# Interface mutations in a helical minibinder designed against IscR

The surface covered by the binder on the HTH-type transcriptional regulator IscR comprised the target's N-terminus, a long helix with an exposed nonpolar face, and a shorter helix near the C-terminus. The 78-residue minibinder met this surface mainly through its helices 1 and 4.

Target sequence: MQLTTKGRYAVTAMLDLASNDTGKPITLDIISQRQNISLSYLEQLFAKLRRADLVKSVRGPGGGYLLDAQAKDISLSQIIEAVDENIDLRRCKGMGSGCNNGRQCISHQLWCDVSEQIRDFLSGRTLQMVIDNHETKGQK

Starting binder sequence: SHHDDDDDLWILDFITELFNALWDEDFDKAYDVMEKYFPGDEEFEAFYRMVDENDLDDEEIYEAFLRFLIYVIKRYNQ

Modelled complex:
């Protein structure tokens, strides 16, 4: 899996959308201001998130975006994969490529193990779990 | 910093930064990432001592970082 800034910004934007959900659409301009992510970049991310059925757009005045699934049903892996990040780690480059006798075979297996652990982590965390952990300070 | 308040984001940021440093085979950056996320931490100190005391070569250090990354992910998930 190749972890890029794109996937991380997509998670941040989805967290903002879900955390501020009042049932009314939220504009990308508002998310842009809150998260300090350029509007044009958010537009690229949300086009991909919409194609993955993770968000839906509402046109017209008062329009914007809403989640298109429940936060408890959206995994971090779904968000990252939606923005064209491949969880399959490119470092391993096909199972036999880059291996050479002994030491690189060991490194190849370790990269496969790292990939599996990261994939398991991302698949095991839902947007709702991140929200619950992220903003537990709302009540004193 | 206050990454304790953002535990899932903190671990995602750590995984991302260490993974990318190791992808680039940039050990100086990998050490900086470790210090950033585990300042004064006993597990990081133990890792650092293990590398130093065993006179690991670059490839062995690389593998030790990968094993540490796996260890942290597994511990956080459990």
């Amino acid at each position: 899996m190749q972890l890029t800034t794109k996937g991380r910004y997509a998670v941040t934007a989805m967290l903002d959308l879900a955390s501020n959900d009042t049932g009314k659409p939220i504009t990308l301009d508002i998310i842009s201001q809150r998260q300090n992510i350029s509007l044009s970049y958010l537009e690229q991310l949300f086009a991909k998130l919409r194609r993955a059925d993770l968000v839906k757009s509402v046109r017209g005045p008062g329009g914007g975006y809403l989640l298109d699934a429940q936060a408890k049903d959206i995994s971090l892996s779904q968000i990252i994969e939606a923005v064209d990040e491949n969880i399959d780690l490119r470092r391993c480059k096909g199972m036999g490529s880059g291996c050479n006798n002994g030491r690189q075979c060991i490194s190849h297996q370790l990269w496969c193990d790292v990939s599996e652990q990261i994939r398991d982590f991302l698949s095991g965390r839902t947007l709702q779990m991140v929200i619950d952990n992220h903003e537990t300070k709302g009540q004193k | 910093s206050h990454h304790d308040d953002d535990d899932d984001l903190w671990i995602l940021d750590f995984i991302t930064e260490l993974f990318n440093a190791l992808w680039d085979e940039d050990f100086d950056k990998a050490y900086d990432v470790m210090e950033k996320y585990f300042p004064g931490d006993e597990e990081f100190e133990a890792f650092y001592r293990m590398v130093d005391e065993n006179d690991l070569d670059d490839e062995e250090i690389y593998e030790a970082f990968l094993r540490f990354l796996i260890y942290v992910i597994k511990r956080y998930n459990q």

All structures and binding effects described here were computed, and none was measured. Each mutant was compared with the parent sequence, meaning the best design at that point, and its mutations were carried forward only where stated.

## Helix 1 and its target partners

N20Q lengthened binder Asn20, which hydrogen-bonded to the backbone of target Leu3. The mutation was predicted to be deleterious. Gln20 found no lasting partner, and binder Phe19 and Leu22 lost their packing against target Ile118 and Trp111, respectively. A bond to backbone demands precise geometry, and the extra methylene probably carried the amide out of position.

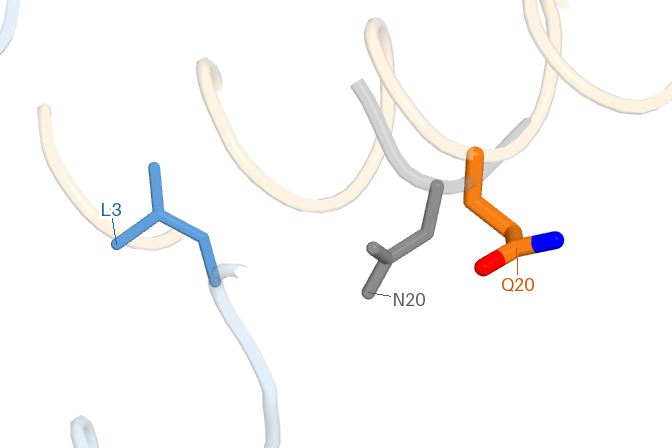
The N20Q site near target Leu3, with the old side chain in gray, the new one in orange and the target residue in blue. Only one of the repeated predictions is pictured each time, with dashes for its possible hydrogen bonds; the text follows the consensus of the predictions, so the two can differ.

L22E placed a carboxylate where binder Leu22 had rested against target Trp111. A large predicted loss followed. Glu22 made no persistent contact, and packing also lapsed along helix 1 at binder Leu9, Ile15 and Thr16. The cost of stripping water from a charge beside the indole ring may have unsettled the whole helix.

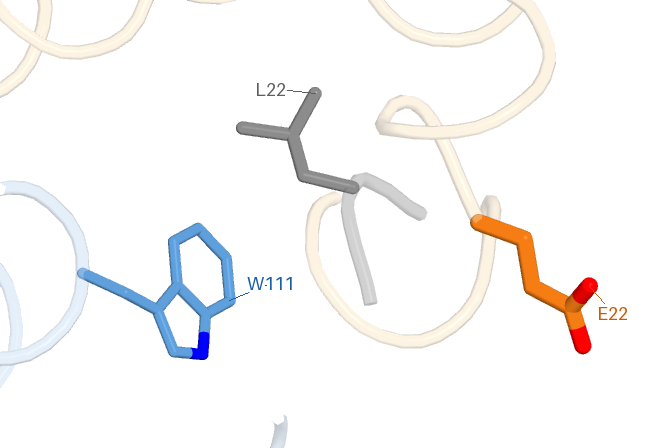
The L22E site with target Trp111.

Near the start of helix 1, D8Y replaced an aspartate that formed a salt bridge with target Arg125 and touched Val130. This mutant was expected to enhance affinity and became the parent sequence. Tyr8 lay against target Arg125, Met129, Val130 and Asn133, with a backbone hydrogen bond to Asn133, while binder Trp23, Tyr76 and Asn77 gained hydrogen bonds. Broad aromatic packing apparently suited this patch better than the ion pair had.

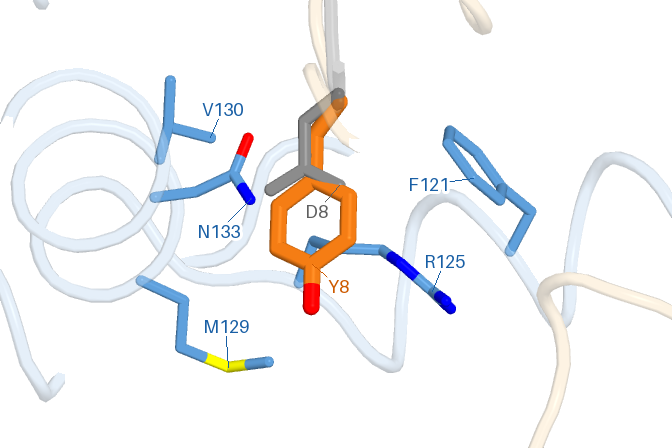
D8Y among target Phe121, Arg125, Met129, Val130 and Asn133.

## The ends of helix 4

E59D+N77Q altered both ends of helix 4. Binder Glu59 had only grazed target Ser107, whereas Asn77 hydrogen-bonded to target Gln117, Arg125 and the backbone of Gln117 and Phe121, and lay against Asp120 and Phe121. The pair was inferior by the score. Asp59 formed a salt bridge with target Arg103, but Gln77 kept only glancing contacts. Loss of the asparagine's hydrogen bonds seemed the likelier cause, although this mutant did not separate the two mutations.

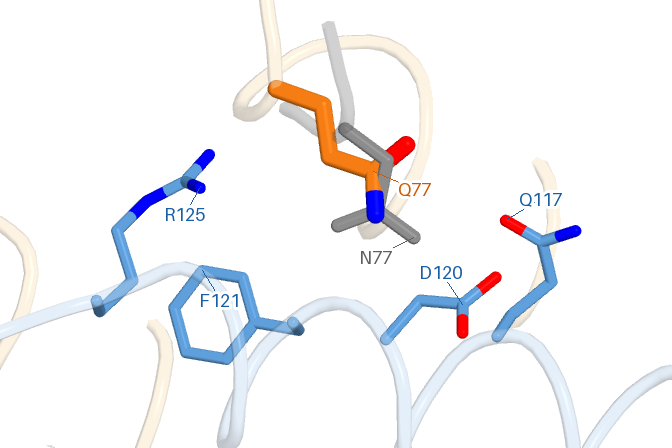
N77Q beside target Gln117, Asp120, Phe121 and Arg125.

E59D+Y62E combined the same shortening of binder Glu59 with replacement of Tyr62, which both contacted and hydrogen-bonded to target Trp111. The result was a predicted gain, and both mutations entered the parent sequence. Glu62 still lay against Trp111 and now hydrogen-bonded to target Ser107. Target Arg103 gained a backbone hydrogen bond with binder Asp59 and a salt bridge with binder Asp57. Acidic groups plausibly suited this polar, basic edge of the site, but neither mutation could be credited alone.

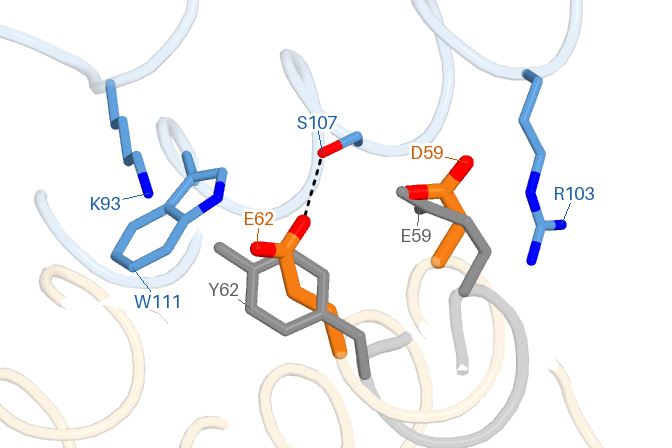
Y62E and E59D with target Lys93, Arg103, Ser107 and Trp111.

W23M+Y76L+N77Q spanned both helices. Binder Trp23 had contacted target Met1, Gln2, Lys93 and Trp111, Tyr76 had touched Phe121 and made a backbone hydrogen bond with Arg125, and Asn77 had bonded to Gln117 and Phe121. The combination was predicted to impair binding severely. Met23 reached only target Arg91 and Trp111, Leu76 scarcely met the target, and Gln77 kept just its packing on Phe121. New salt bridges to target Arg91 apparently could not offset thinner contacts at both ends of the interface.

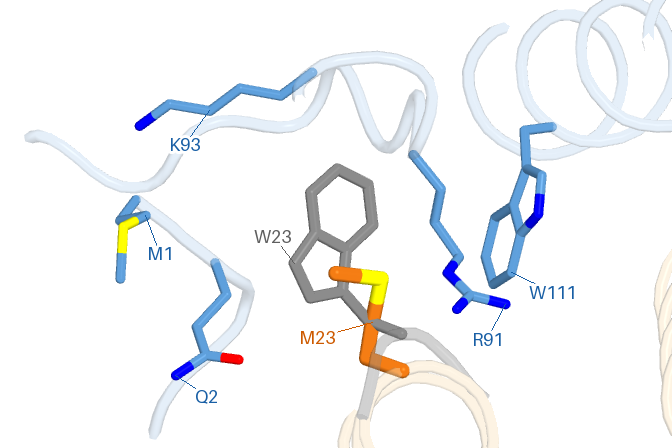
W23M with target Met1, Gln2, Arg91, Lys93 and Trp111.

## Helix 1 and the binder loops

D6S+L9A changed a loop aspartate that brushed target Asn133 and Lys137, and a helix 1 leucine nestled among target Arg8, Leu15 and Val130. This mutant was markedly inferior by the score. Ser6 contacted target His134, but Ala9 barely reached Arg8, and binder Tyr8 lost its contact with target Met129. Alanine was probably too small to fill the leucine's space, though a contribution from D6S was not excluded.

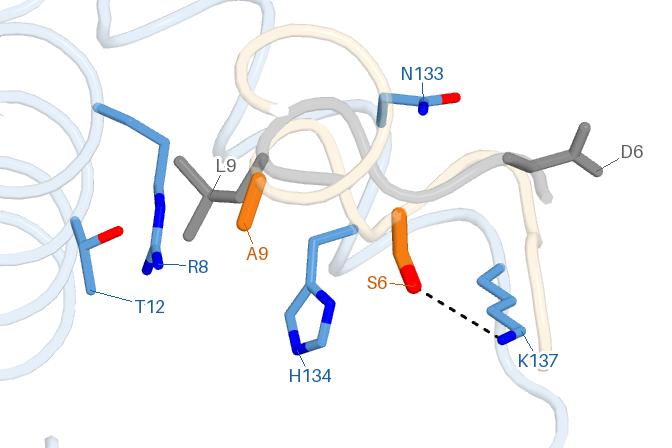
L9A and D6S near target Arg8, Thr12, Asn133, His134 and Lys137, with the old binder superposed on the new pose.

T16I+F38M replaced binder Thr16, which touched target Leu3, and Phe38, a loop residue without a stable target partner. The pair was predicted to be neutral and was not retained. Ile16 contacted target Leu3 and Arg8, Met38 remained unengaged, and binder Trp23 and Asp24 lost their contacts with target Gln2. These small changes may have cancelled out.

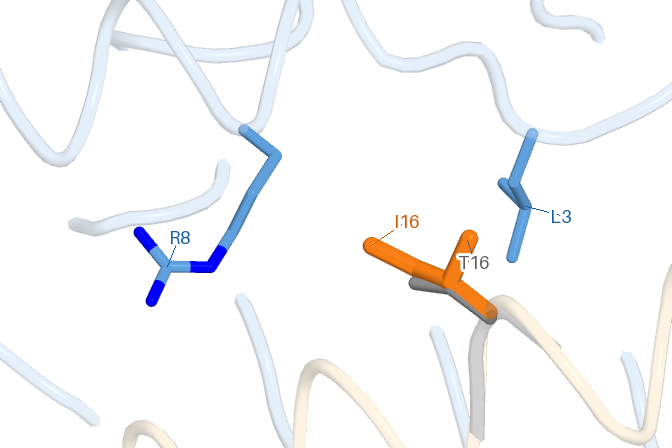
T16I next to target Leu3 and Arg8.

## Around target Trp111 and Phe121

W23M+N77Q again exchanged the binder tryptophan lying between the target's N-terminus and Trp111, along with the asparagine bonded to target Gln117 and Phe121, this time leaving Tyr76 intact. The mutant was expected to reduce affinity. Met23 touched only Trp111, and Gln77 made only marginal contacts. Either the smaller surface of methionine or the lost hydrogen bonds could have contributed.

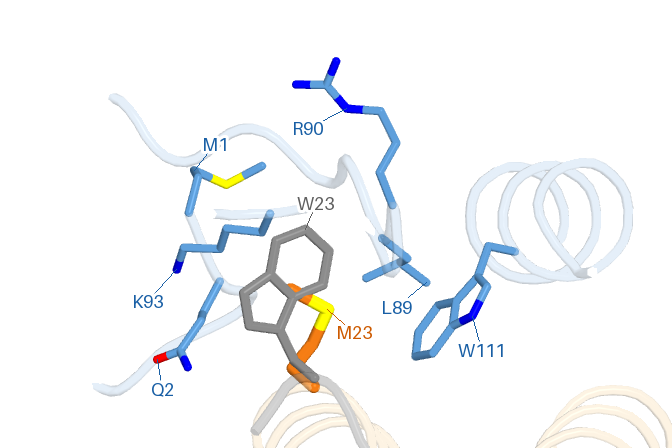
W23M with target Met1, Gln2, Leu89, Arg90, Lys93 and Trp111.

N77Q alone isolated the binder asparagine, with its bonds to target Gln117 and Phe121 and its packing on Asp120. It gave a predicted loss. Gln77 replaced that network with just a backbone hydrogen bond to target Arg125, suggesting that the shorter amide fitted better, as at binder position 20. Because N77Q was sufficient for a loss of broadly the same size, the preceding mutant established no separate cost for W23M.

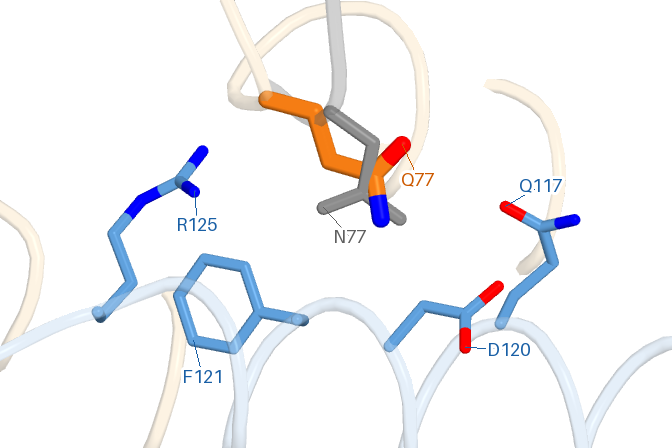
N77Q with target Gln117, Asp120, Phe121 and Arg125.

In the middle of helix 4, L66F enlarged a leucine seated on target Leu110, Trp111 and Val114. It was predicted to be strongly deleterious. Phe66 kept the same partners, but binder Leu22 parted from target Trp111, and binder Trp23 from target Lys93. The bulkier, rigid ring probably crowded the neighboring end of helix 1 away from the target.

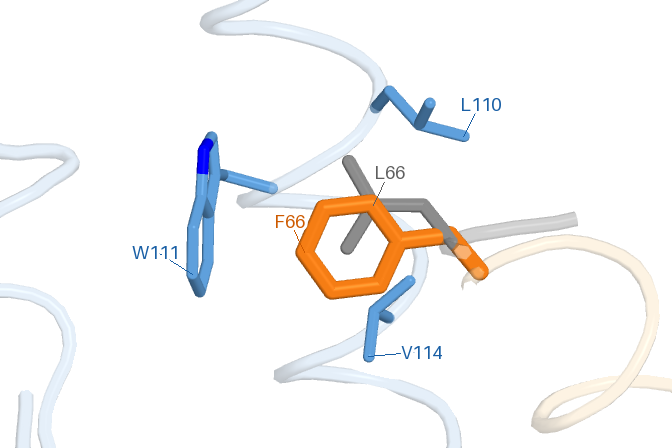
L66F against target Leu110, Trp111 and Val114.

W10Y+I11Q+Y76L changed binder Trp10, which had no regular target contact, together with Ile11 and Tyr76, both of which touched target Phe121. The mutant was superior by the score and became the parent sequence. Tyr10 remained unengaged, Gln11 and Leu76 both stayed against Phe121, and Leu76 preserved the backbone hydrogen bond with target Arg125. Binder Leu12 moved from target Arg8 to Phe121, perhaps covering that ring more fully, but the contacts did not clearly explain the gain. Y76L had also appeared in a large predicted loss, so its effect may have depended on its neighbors.

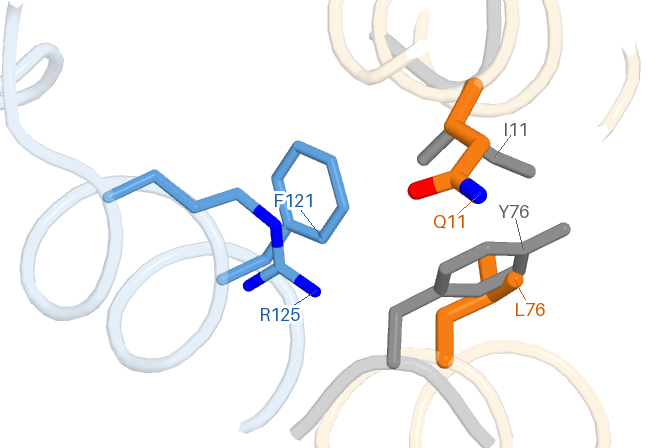
Y76L and I11Q near target Phe121 and Arg125.

## Contacts with the target's termini and long helix

L9R+T16S+D24E ran the length of helix 1. Binder Leu9 had contacted target Arg8, Leu15 and Val130, Thr16 had touched Leu3, and Asp24 had hydrogen-bonded to Gln2. Together the mutations were expected to reduce affinity sharply. Arg9 retained only Leu15, Ser16 contacted Leu3 and Arg8, and Glu24 hardly reached Gln2. A positive charge in a largely nonpolar site beside target Arg8 was a plausible cause, although it was not tested alone.

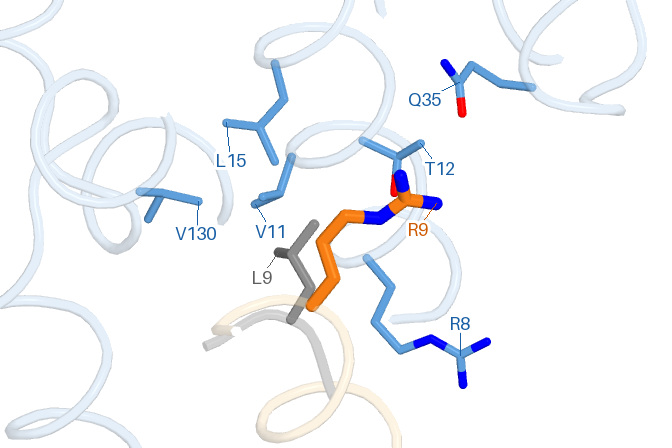
L9R among target Arg8, Val11, Thr12, Leu15, Gln35 and Val130.

D6N+L9N substituted asparagine for the same leucine and for binder Asp6, which by then made a backbone hydrogen bond with target Asn133. The predicted loss was large. Asn6 preserved that bond, whereas Asn9 only skimmed target Leu15, Val130 and His134. Together with the alanine and arginine mutants, this suggested that binder position 9 needed a sizeable nonpolar side chain.

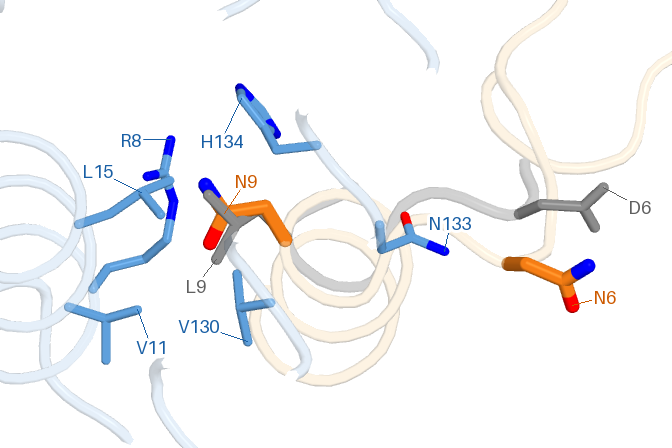
L9N and D6N with target Arg8, Val11, Leu15, Val130, Asn133 and His134.

W23L+I73E replaced binder Trp23, which spanned target Met1, Gln2, Lys93 and Trp111, and binder Ile73, which leaned on target Gln117 from helix 4. The pair was predicted to impair binding greatly. Leu23, like methionine before it, kept Trp111 but missed the target's N-terminus, and Glu73 nearly lost contact with Gln117. Reduced packing at either site could have been responsible.

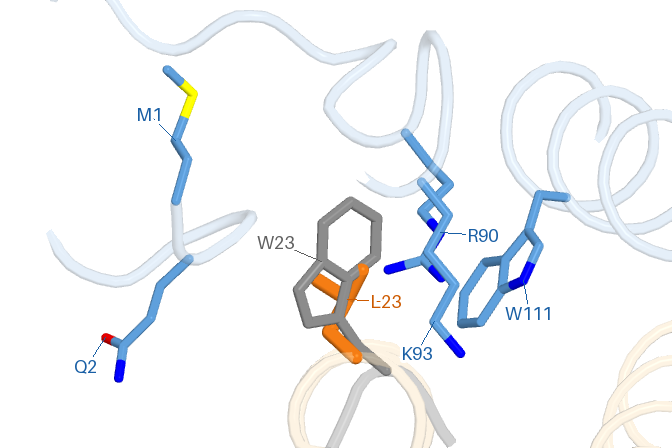
W23L with target Met1, Gln2, Arg90, Lys93 and Trp111.

H2F+R67I altered binder His2, in a loop that grazed target Gln139, and Arg67, which lay against target Leu110 from helix 4. No appreciable change was predicted, and the parent sequence stood. Phe2 had no lasting contact, while Ile67 still touched Leu110. The arginine had probably contributed through its aliphatic stem, which isoleucine could replace.

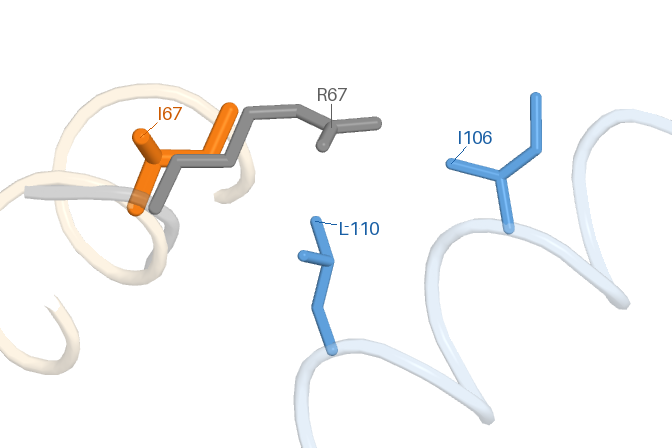
R67I beside target Ile106 and Leu110.

## The assembled interface

The best design carried D8Y+W10Y+I11Q+E59D+Y62E+Y76L. It was far superior to the starting design by the score, and its interface was predicted with confidence.

Final binder sequence: SHHDDDDYLYQLDFITELFNALWDEDFDKAYDVMEKYFPGDEEFEAFYRMVDENDLDDDEIEEAFLRFLIYVIKRLNQ

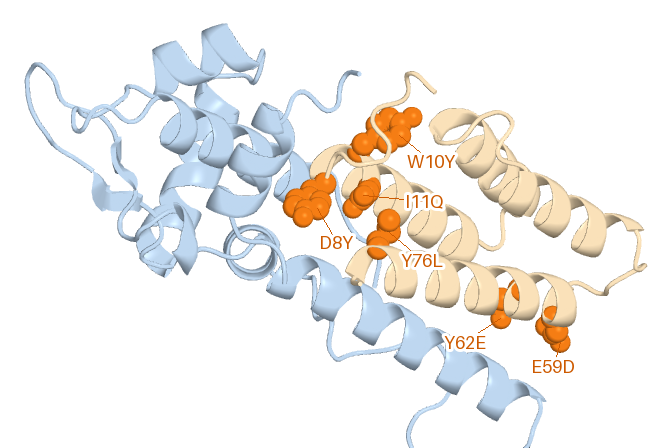
The final complex, with the target in pale blue, the binder in pale orange and side chains that differ from the start as orange spheres.

The predictions favored a closely fitted nonpolar core over the target's long helix. Binder Phe19, Leu22 and Leu66 gathered around target Trp111, Ile70 covered target Leu110 and Val114, and Leu12, Ile15 and Leu76 met target Phe121. Toward the target's C-terminus, an aromatic residue was preferred to aspartate at binder position 8. Leucine at position 9 and tryptophan at position 23 also appeared to be favored, although that evidence came only from combined mutations.

Around this core, the predictions favored short amides at binder positions 20 and 77, and the acidic pair Asp59 and Glu62 near target Arg103 and Ser107. Binder positions 2, 16, 38 and 67 tolerated the nonpolar substitutions tried. By the same predictions, the changes to avoid were a negative charge at position 22, aromatic bulk at 66, longer amides at 20 or 77 and, less certainly, a small, polar or charged residue at 9 or a smaller residue at 23 combined with an acid at 73.